# Editing a nanobody against a Nocardia DUF732 protein

The target is a DUF732 domain-containing protein from Nocardia.

Target sequence: MLKTVVATAMAAVGITMGAGAANAFTPQDELKFFLMDHQDWSPDFKQDDVDSSRVICGILDHRVPGDKARLIAIDRRYPSIGVGHLGVTDTEVSVLIYCPQHLLSS

Starting nanobody, numbered sequentially along the chain: QGQLVESGGGLVQPGGSLRLSCADAGSTFGTSRMAWYRQAPGKERELVARITKYGYPTYADFVKGRFTISRDNAKSTLYLQMNSLKPEDTAMYYCAREVSEKGETYKYWGQGTRVTVSA

Modelled complex:
Amino acid sequence: MLKTVVATAMAAVGITMGAGAANAFTPQDELKFFLMDHQDWSPDFKQDDVDSSRVICGILDHRVPGDKARLIAIDRRYPSIGVGHLGVTDTEVSVLIYCPQHLLSS
Amino acid sequence: QGQLVESGGGLVQPGGSLRLSCADAGSTFGTSRMAWYRQAPGKERELVARITKYGYPTYADFVKGRFTISRDNAKSTLYLQMNSLKPEDTAMYYCAREVSEKGETYKYWGQGTRVTVSA
Repeated sequence: MLKTVVATAMAAVGITMGAGAANAFTPQDELKFFLMDHQDWSPDFKQDDVDSSRVICGILDHRVPGDKARLIAIDRRYPSIGVGHLGVTDTEVSVLIYCPQHLLSS
Repeated sequence: QGQLVESGGGLVQPGGSLRLSCADAGSTFGTSRMAWYRQAPGKERELVARITKYGYPTYADFVKGRFTISRDNAKSTLYLQMNSLKPEDTAMYYCAREVSEKGETYKYWGQGTRVTVSA
């Protein structure tokens, strides 16, 4: 199982602590929500979704051979949360949208 | 709607360890964000740790590396390993299942398990 330690959740640190402030999602974020079938999620869950992609990209930035395939396998093991529209995985969508430098990595 | 059942609480001396478990009979565990909250007498319930359905944990600042949240989706069970316990950790600890539906966030609570840290 992939282990990721986040010392401070972005939602807990300041993004969700701004009372009354609108939380803006980028067009890239909205595309992720569409591809993963998350468009009807609450704003705080959508923020978790984006944060997860940033974690995935951070893991792949270490360039450990086989990490992308391992993350994809985890997504497919839990498909109700890890697989979106047309069978794309969370890892694949995250790479496509947020860290395309990893598209051709192994 | 499954029921959430916490266990593993008890009396422990400062510096000790406890492992809390939360069994979730609900069919939505694998798609849920899970969390541990705590509530000391006379205080508001506060977040201790949260773990996304993707397995990514976050912790309240007071945890400072002492607690570890984990989940086993195959067994529909949430865990909290608590080490280096302090008297200020004394509280009722609650498991929460959090789900998002139709733009809203819903929280489902267990009955809690008591943790007492005293010399």

All structures and outcomes here are computed predictions, plausible but not verified by measurement.

## Round 1: T28S, S32F and E101R

Binder T28 and S32, in CDR1, have no lasting contact with the target, and E101, in CDR3, only grazes target D40. The verdict on this variant: it is predicted to bind better, and it becomes the working design.

S28 and F32 still make no steady contact, and R101 only brushes target D40. Replacing a negative charge with a positive one near an aspartate may help, but the contacts do not explain the gain, and no single edit can take the credit.

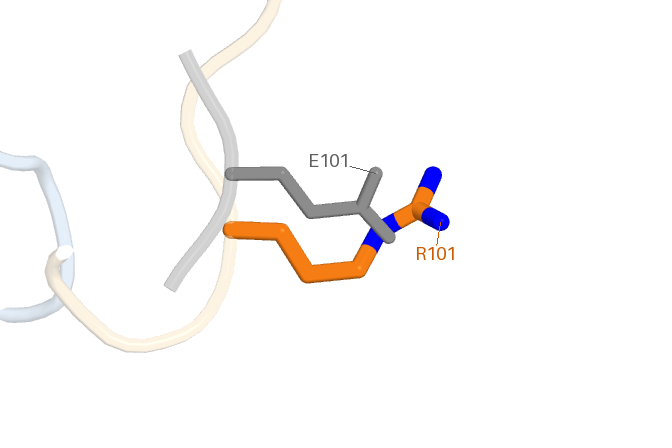
E101R, with the old side chain gray and the new one orange; target residues, blue in close-ups, are too distant to appear here. Each close-up shows one of several predicted models, with close polar atoms joined by dashes; the description keeps to bonds found in a majority of the models.

## Round 2: T31S

Binder T31, in CDR1, makes only glancing contact with target S80. With T31S, predicted affinity for the target rises, and the edit is carried forward.

S31 hydrogen-bonds to the backbone of target P79 and rests against target I81, which binder F32 now reaches too. Removing threonine's methyl group probably lets the hydroxyl settle closer to this target loop.

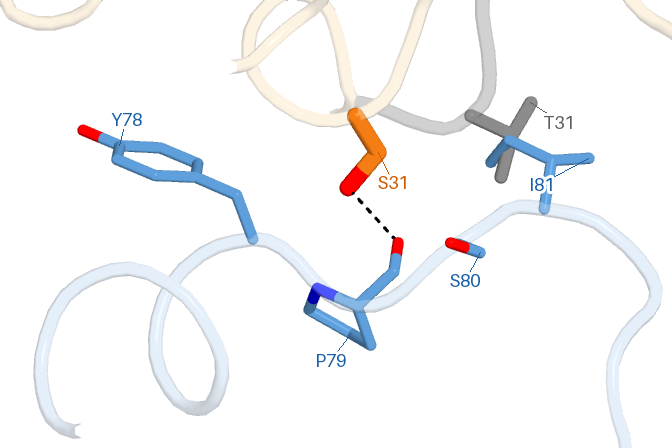
T31S beside target Y78, P79, S80 and I81.

## Round 3: R33Y

Binder R33, in CDR1, forms salt bridges with target D44 and D48 and lies against target F45. What R33Y does, basically, is sharply reduce predicted binding. The working design keeps R33.

Y33 touches target F45 and D48, but the salt bridges are gone, and binder S31, F32 and V99 lose contact with target I81. A neutral ring seems a poor substitute for a positive charge on this acidic helix face.

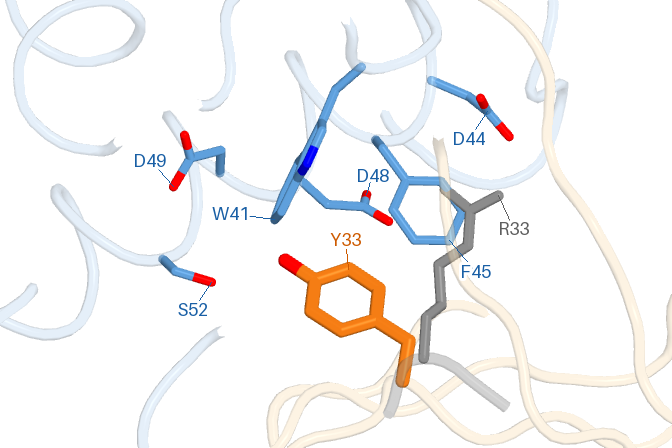
R33Y among target W41, D44, F45 and D48.

## Round 4: G30Y

Binder G30, in CDR1, just skims target Y78. Annotation for G30Y: strongly affinity-reducing in the prediction. The edit is dropped.

Y30 does lie against target Y78, but the binder shifts, breaking the hydrogen bonds from its S31 and K53 to the target backbone at P79 and Y78. The added side chain likely gains its contact at the expense of its neighbours' fit.

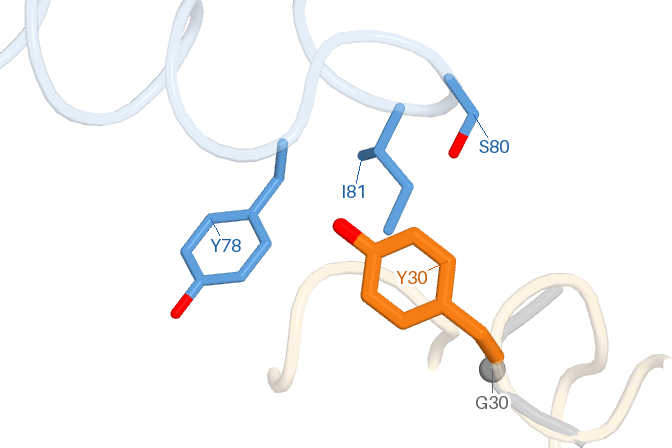
G30Y near target Y78, S80 and I81, with the old binder overlaid on the new pose.

## Round 5: Y54K

Binder Y54, in CDR2, sits against target S52, D75 and D90 and hydrogen-bonds to both aspartates. With Y54K, the modelled complex seems far more loosely bound, so Y54 stays.

K54 forms a salt bridge with target D75, touches target D90 and hydrogen-bonds to target T91. However, the pose moves, and the binder loses its S31 bond to target P79 and its framework N73 contact with target Y78. Matching the local charge apparently cannot replace the ring's shape.

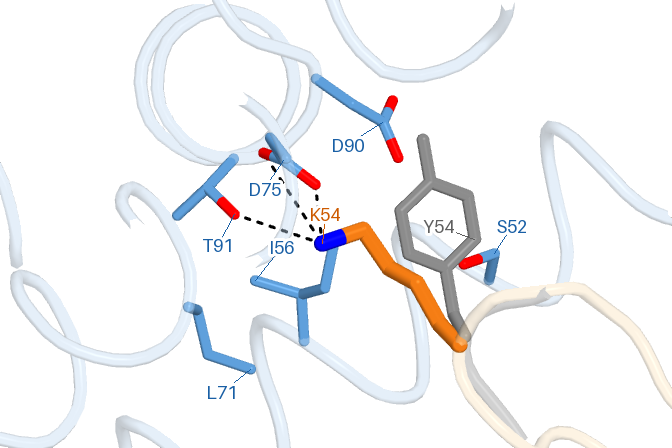
Y54K near target S52, D75, D90 and T91, with the old binder overlaid on the new pose.

## Round 6: S100R

Binder S100, in CDR3, nestles against target W41 and F45 and hydrogen-bonds to the backbone and side chain of target S42. Here is the deal with S100R: it is predicted to bind far worse, and it is discarded.

The variant has no reliable placement on the target, so its contacts cannot be read. Arginine is probably too large for serine's niche and unable to reproduce its short-range hydrogen bonds.

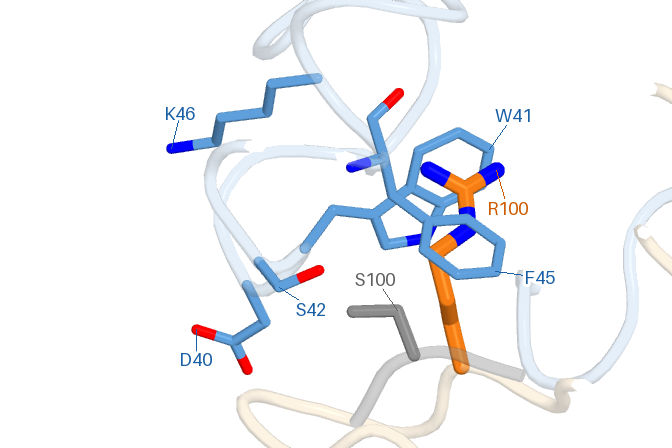
S100R overlaid on the earlier pose, near target W41, S42, F45 and K46.

## Round 7: R33H, K53T and P57W

Binder R33 pairs with target D44 and D48 and touches target F45. In CDR2, K53 hydrogen-bonds to the backbone of target Y78, while P57 has no steady partner. With these edits, computed affinity falls steeply, and none is kept.

No trustworthy bound arrangement emerges. Losing the R33 salt bridges is a plausible cause, as in round 3, since histidine is shorter and mostly neutral, but the other edits may contribute.

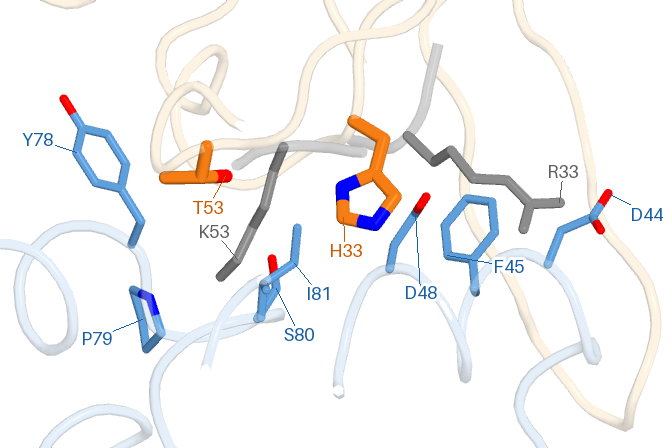
R33H and K53T with target D44, F45, D48 and Y78 through I81.

## Round 8: Y56F

Binder Y56, in CDR2, leans on target V55. What Y56F does is greatly boost predicted binding, and it joins the working design.

F56 lies against target S52, V55, I56 and I59, a largely hydrophobic helix face. Without a hydroxyl that needs water or a polar partner, the ring can probably settle more fully onto this patch. That seems to outweigh the hydrogen bonds lost between binder Y54 and target D90 and between binder K102 and target D40.

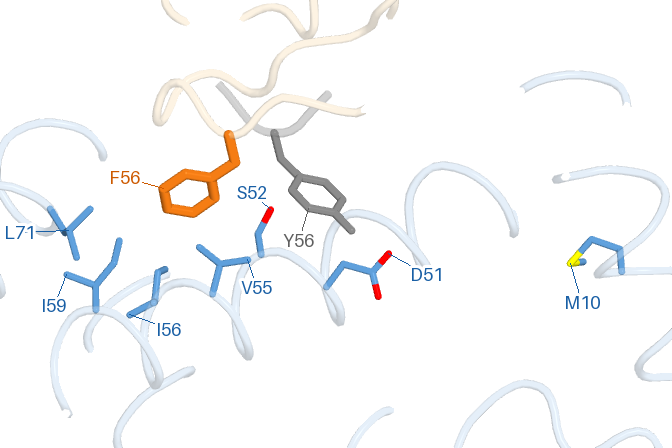
Y56F beside target S52, V55, I56 and I59.

## Round 9: Y54I

Binder Y54 now contacts target S52, I56, I74 and D75, with a hydrogen bond to the aspartate. Annotation for Y54I: predicted to be strongly affinity-reducing. The tyrosine is retained.

Binder I54 keeps target S52 and I56 but misses I74 and D75, and binder F56 loses much of its helix contact. Since lysine also fares poorly, this position likely needs tyrosine's combination of a broad ring, reach and a polar tip.

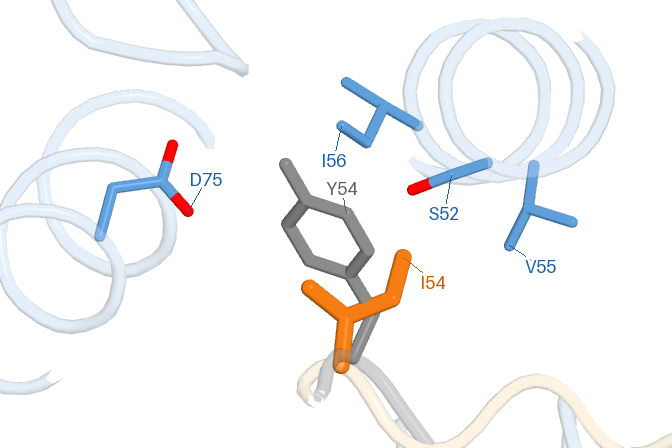
Y54I near target S52, V55, I56 and D75, with the old binder overlaid on the new pose.

## Round 10: T105I

Binder T105, in CDR3, hydrogen-bonds to target S42 and touches target F45. With T105I, the modelled complex seems about as tightly bound, and the working design keeps T105.

I105 rests against target S42, D44 and F45. Elsewhere, binder R50 gains a salt bridge to target D48, and binder K102 hydrogen-bonds to target D40. These contacts may offset the missing hydroxyl.

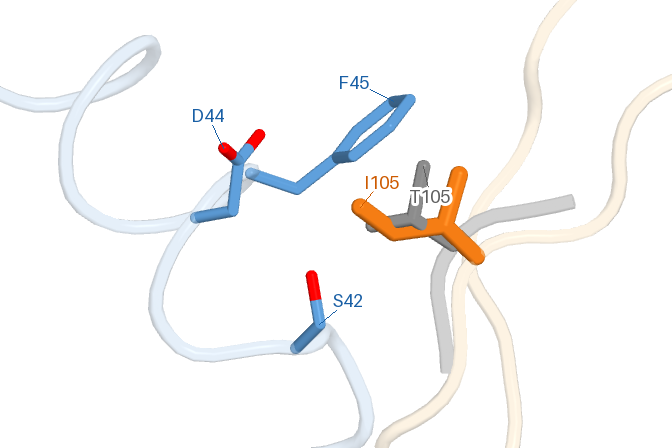
T105I beside target S42, D44 and F45.

## Round 11: T58A

Binder T58, in CDR2, has no persistent target contact. The verdict on T58A: it is expected to bind about the same, and it is not adopted.

A58 only grazes target V5, and a salt bridge appears between binder R50 and target D48 without evident benefit. Position 58 seems peripheral.

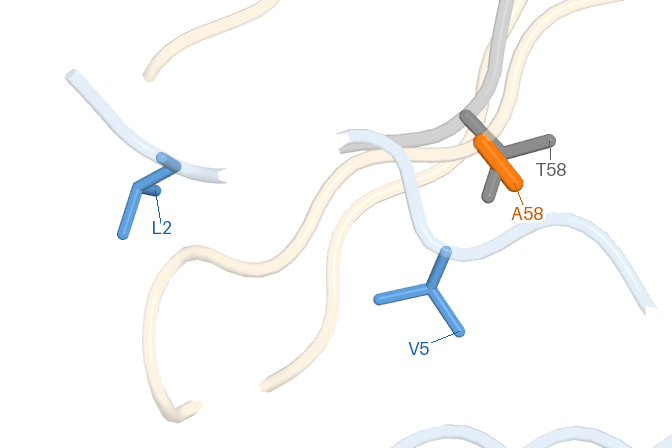
T58A with target L2 and V5.

## Round 12: S31T, T52R and K53R

Binder S31 touches target Y78 and I81 and bonds to the target's P79 backbone. In CDR2, T52 skims target S52, while K53 pairs with target D75 and bonds to the target's Y78 backbone. With these edits, predicted affinity falls sharply, so all are dropped.

R52 forms a salt bridge with target D48, and R53 with target D75 and D90. Yet the backbone bonds from binder positions 31 and 53 vanish, and T31 scarcely reaches target I81. Extra charge pairs apparently cannot compensate for a poorer fit on this loop. Round 2 makes S31T a suspect, though its share here is unknown.

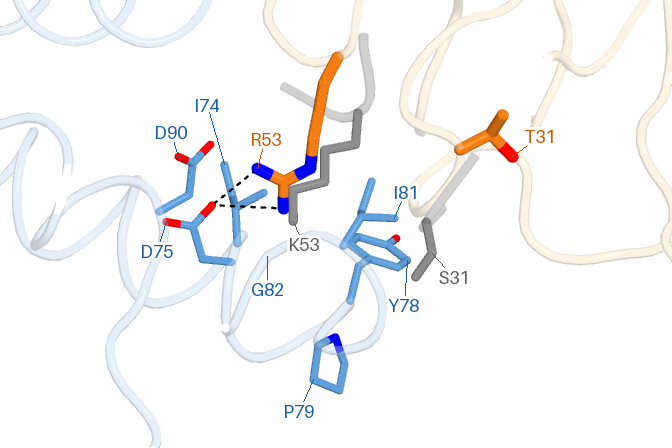
K53R and S31T near target D75, Y78, P79, I81 and D90.

## Round 13: G30S, T52L and Y59I

Binder G30 and T52 lightly brush target Y78 and S52, respectively, and Y59, in CDR2, has no steady contact. What this combination does, basically, is greatly reduce modelled binding. The working design is unchanged.

S30 meets target Y78, L52 contacts target W41, F45, D48 and I81, and binder I59 remains unengaged. The pose shifts, and binder S31 loses target P79 and I81. Added bulk at position 30 or 52 may push CDR1 out of place.

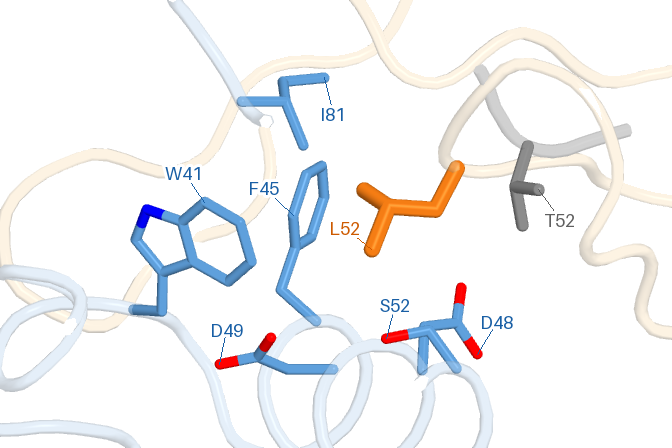
T52L among target W41, F45, D48 and I81.

## Round 14: G30S, F56Y and G103K

Binder G30 skims target Y78, F56 covers the hydrophobic patch around target V55, and G103, in CDR3, bonds backbone to backbone with target D40. Annotation for this set: strongly affinity-reducing, as computed. None is carried forward.

S30 again meets target Y78 in a shifted pose that lacks the S31 bond to target P79. Binder Y56 touches only target M10 and V55. K103 keeps the bond to target D40 and adds one to the target's Q39 backbone, but sits near the like-charged target K46. Reversing round 8 probably hurts, and crowding and repulsion may add to the cost.

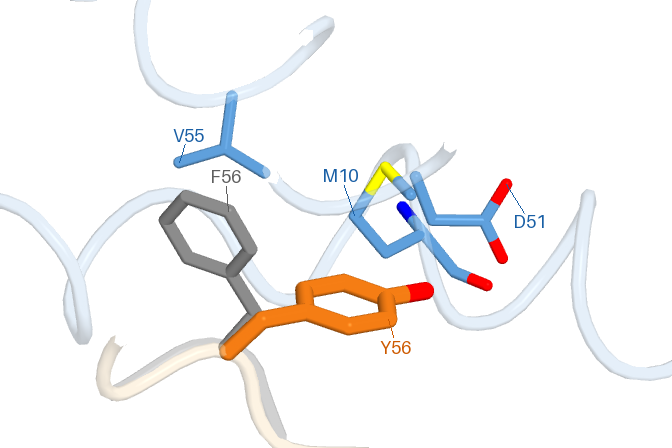
F56Y near target M10, D51 and V55, with the old binder overlaid on the new pose.

## Round 15: R50I

Binder R50, in CDR2, has only marginal contact with target D44 and D48. With R50I, the predicted complex seems about as tightly bound, and R50 stays.

I50 grazes target D48, and binder K102 gains a backbone bond to target D40. Unlike R33, this arginine appears to contribute little, despite lying near the same acids.

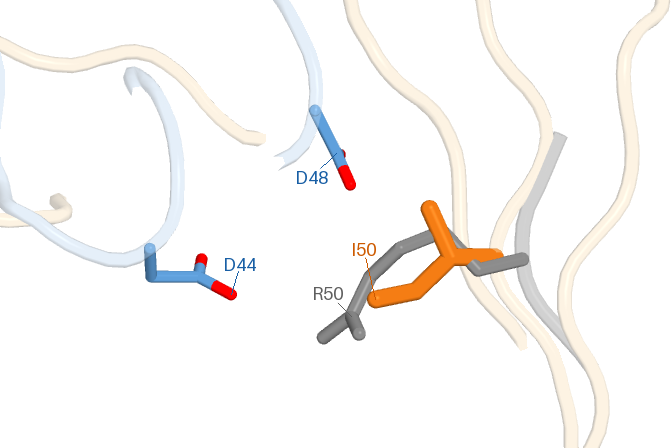
R50I beside target D44 and D48.

## Round 16: F32L

Binder F32, in CDR1, rests against target I81. Here is the deal with F32L: it is predicted to bind about the same, and the working design keeps F32.

L32 only brushes target I81, and binder V99 loses its contact there. These particular hydrophobic contacts therefore seem dispensable.

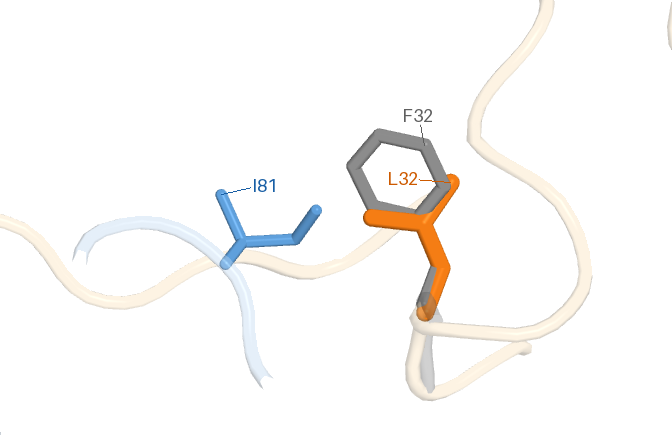
F32L beside target I81.

## The final design

The best design is the one from round 8, carrying T28S, T31S, S32F, Y56F and E101R. It is predicted to bind far better than the start, and its interface is modelled with confidence.

Final sequence: QGQLVESGGGLVQPGGSLRLSCADAGSSFGSFRMAWYRQAPGKERELVARITKYGFPTYADFVKGRFTISRDNAKSTLYLQMNSLKPEDTAMYYCAREVSRKGETYKYWGQGTRVTVSA

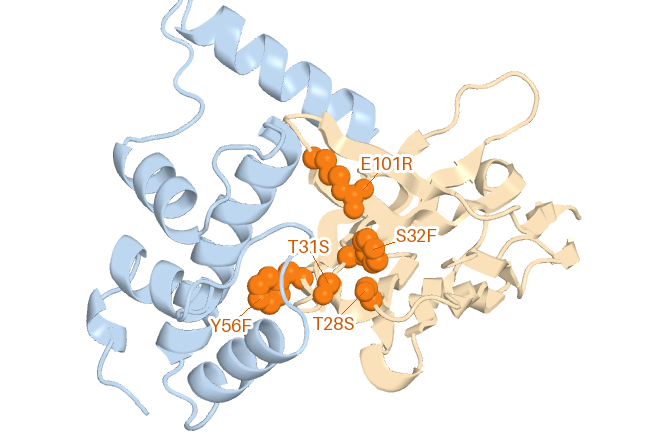
The final complex, with the target pale blue, the binder pale orange and side chains that differ from the start as orange spheres.

## What this target wants from a binder

In CDR1, the predictions favor arginine at 33 to pair with target D44 and D48, and a small serine at 31 to bond to the backbone of target P79. In CDR2, they favor different aromatics for different surroundings: tyrosine at 54, where the hydroxyl finds target D75, and phenylalanine at 56, against the nonpolar target V55, I56 and I59. In CDR3, they favor a small hydrogen-bonding serine at 100, beside target W41, S42 and F45. Binder K53 and G103 also make polar contacts, though neither is edited alone.

Binder positions 32, 50, 58 and 105 tolerate the substitutions tried. The predictions argue against removing the charge at 33, removing the ring at 54, restoring the hydroxyl at 56 or placing large residues at 30 or 100. Larger residues at 52 are suspect too, but appear only in combined edits. New salt bridges and hydrophobic contacts do not improve predicted binding in any variant that also loses the S31 hydrogen bond to the target backbone.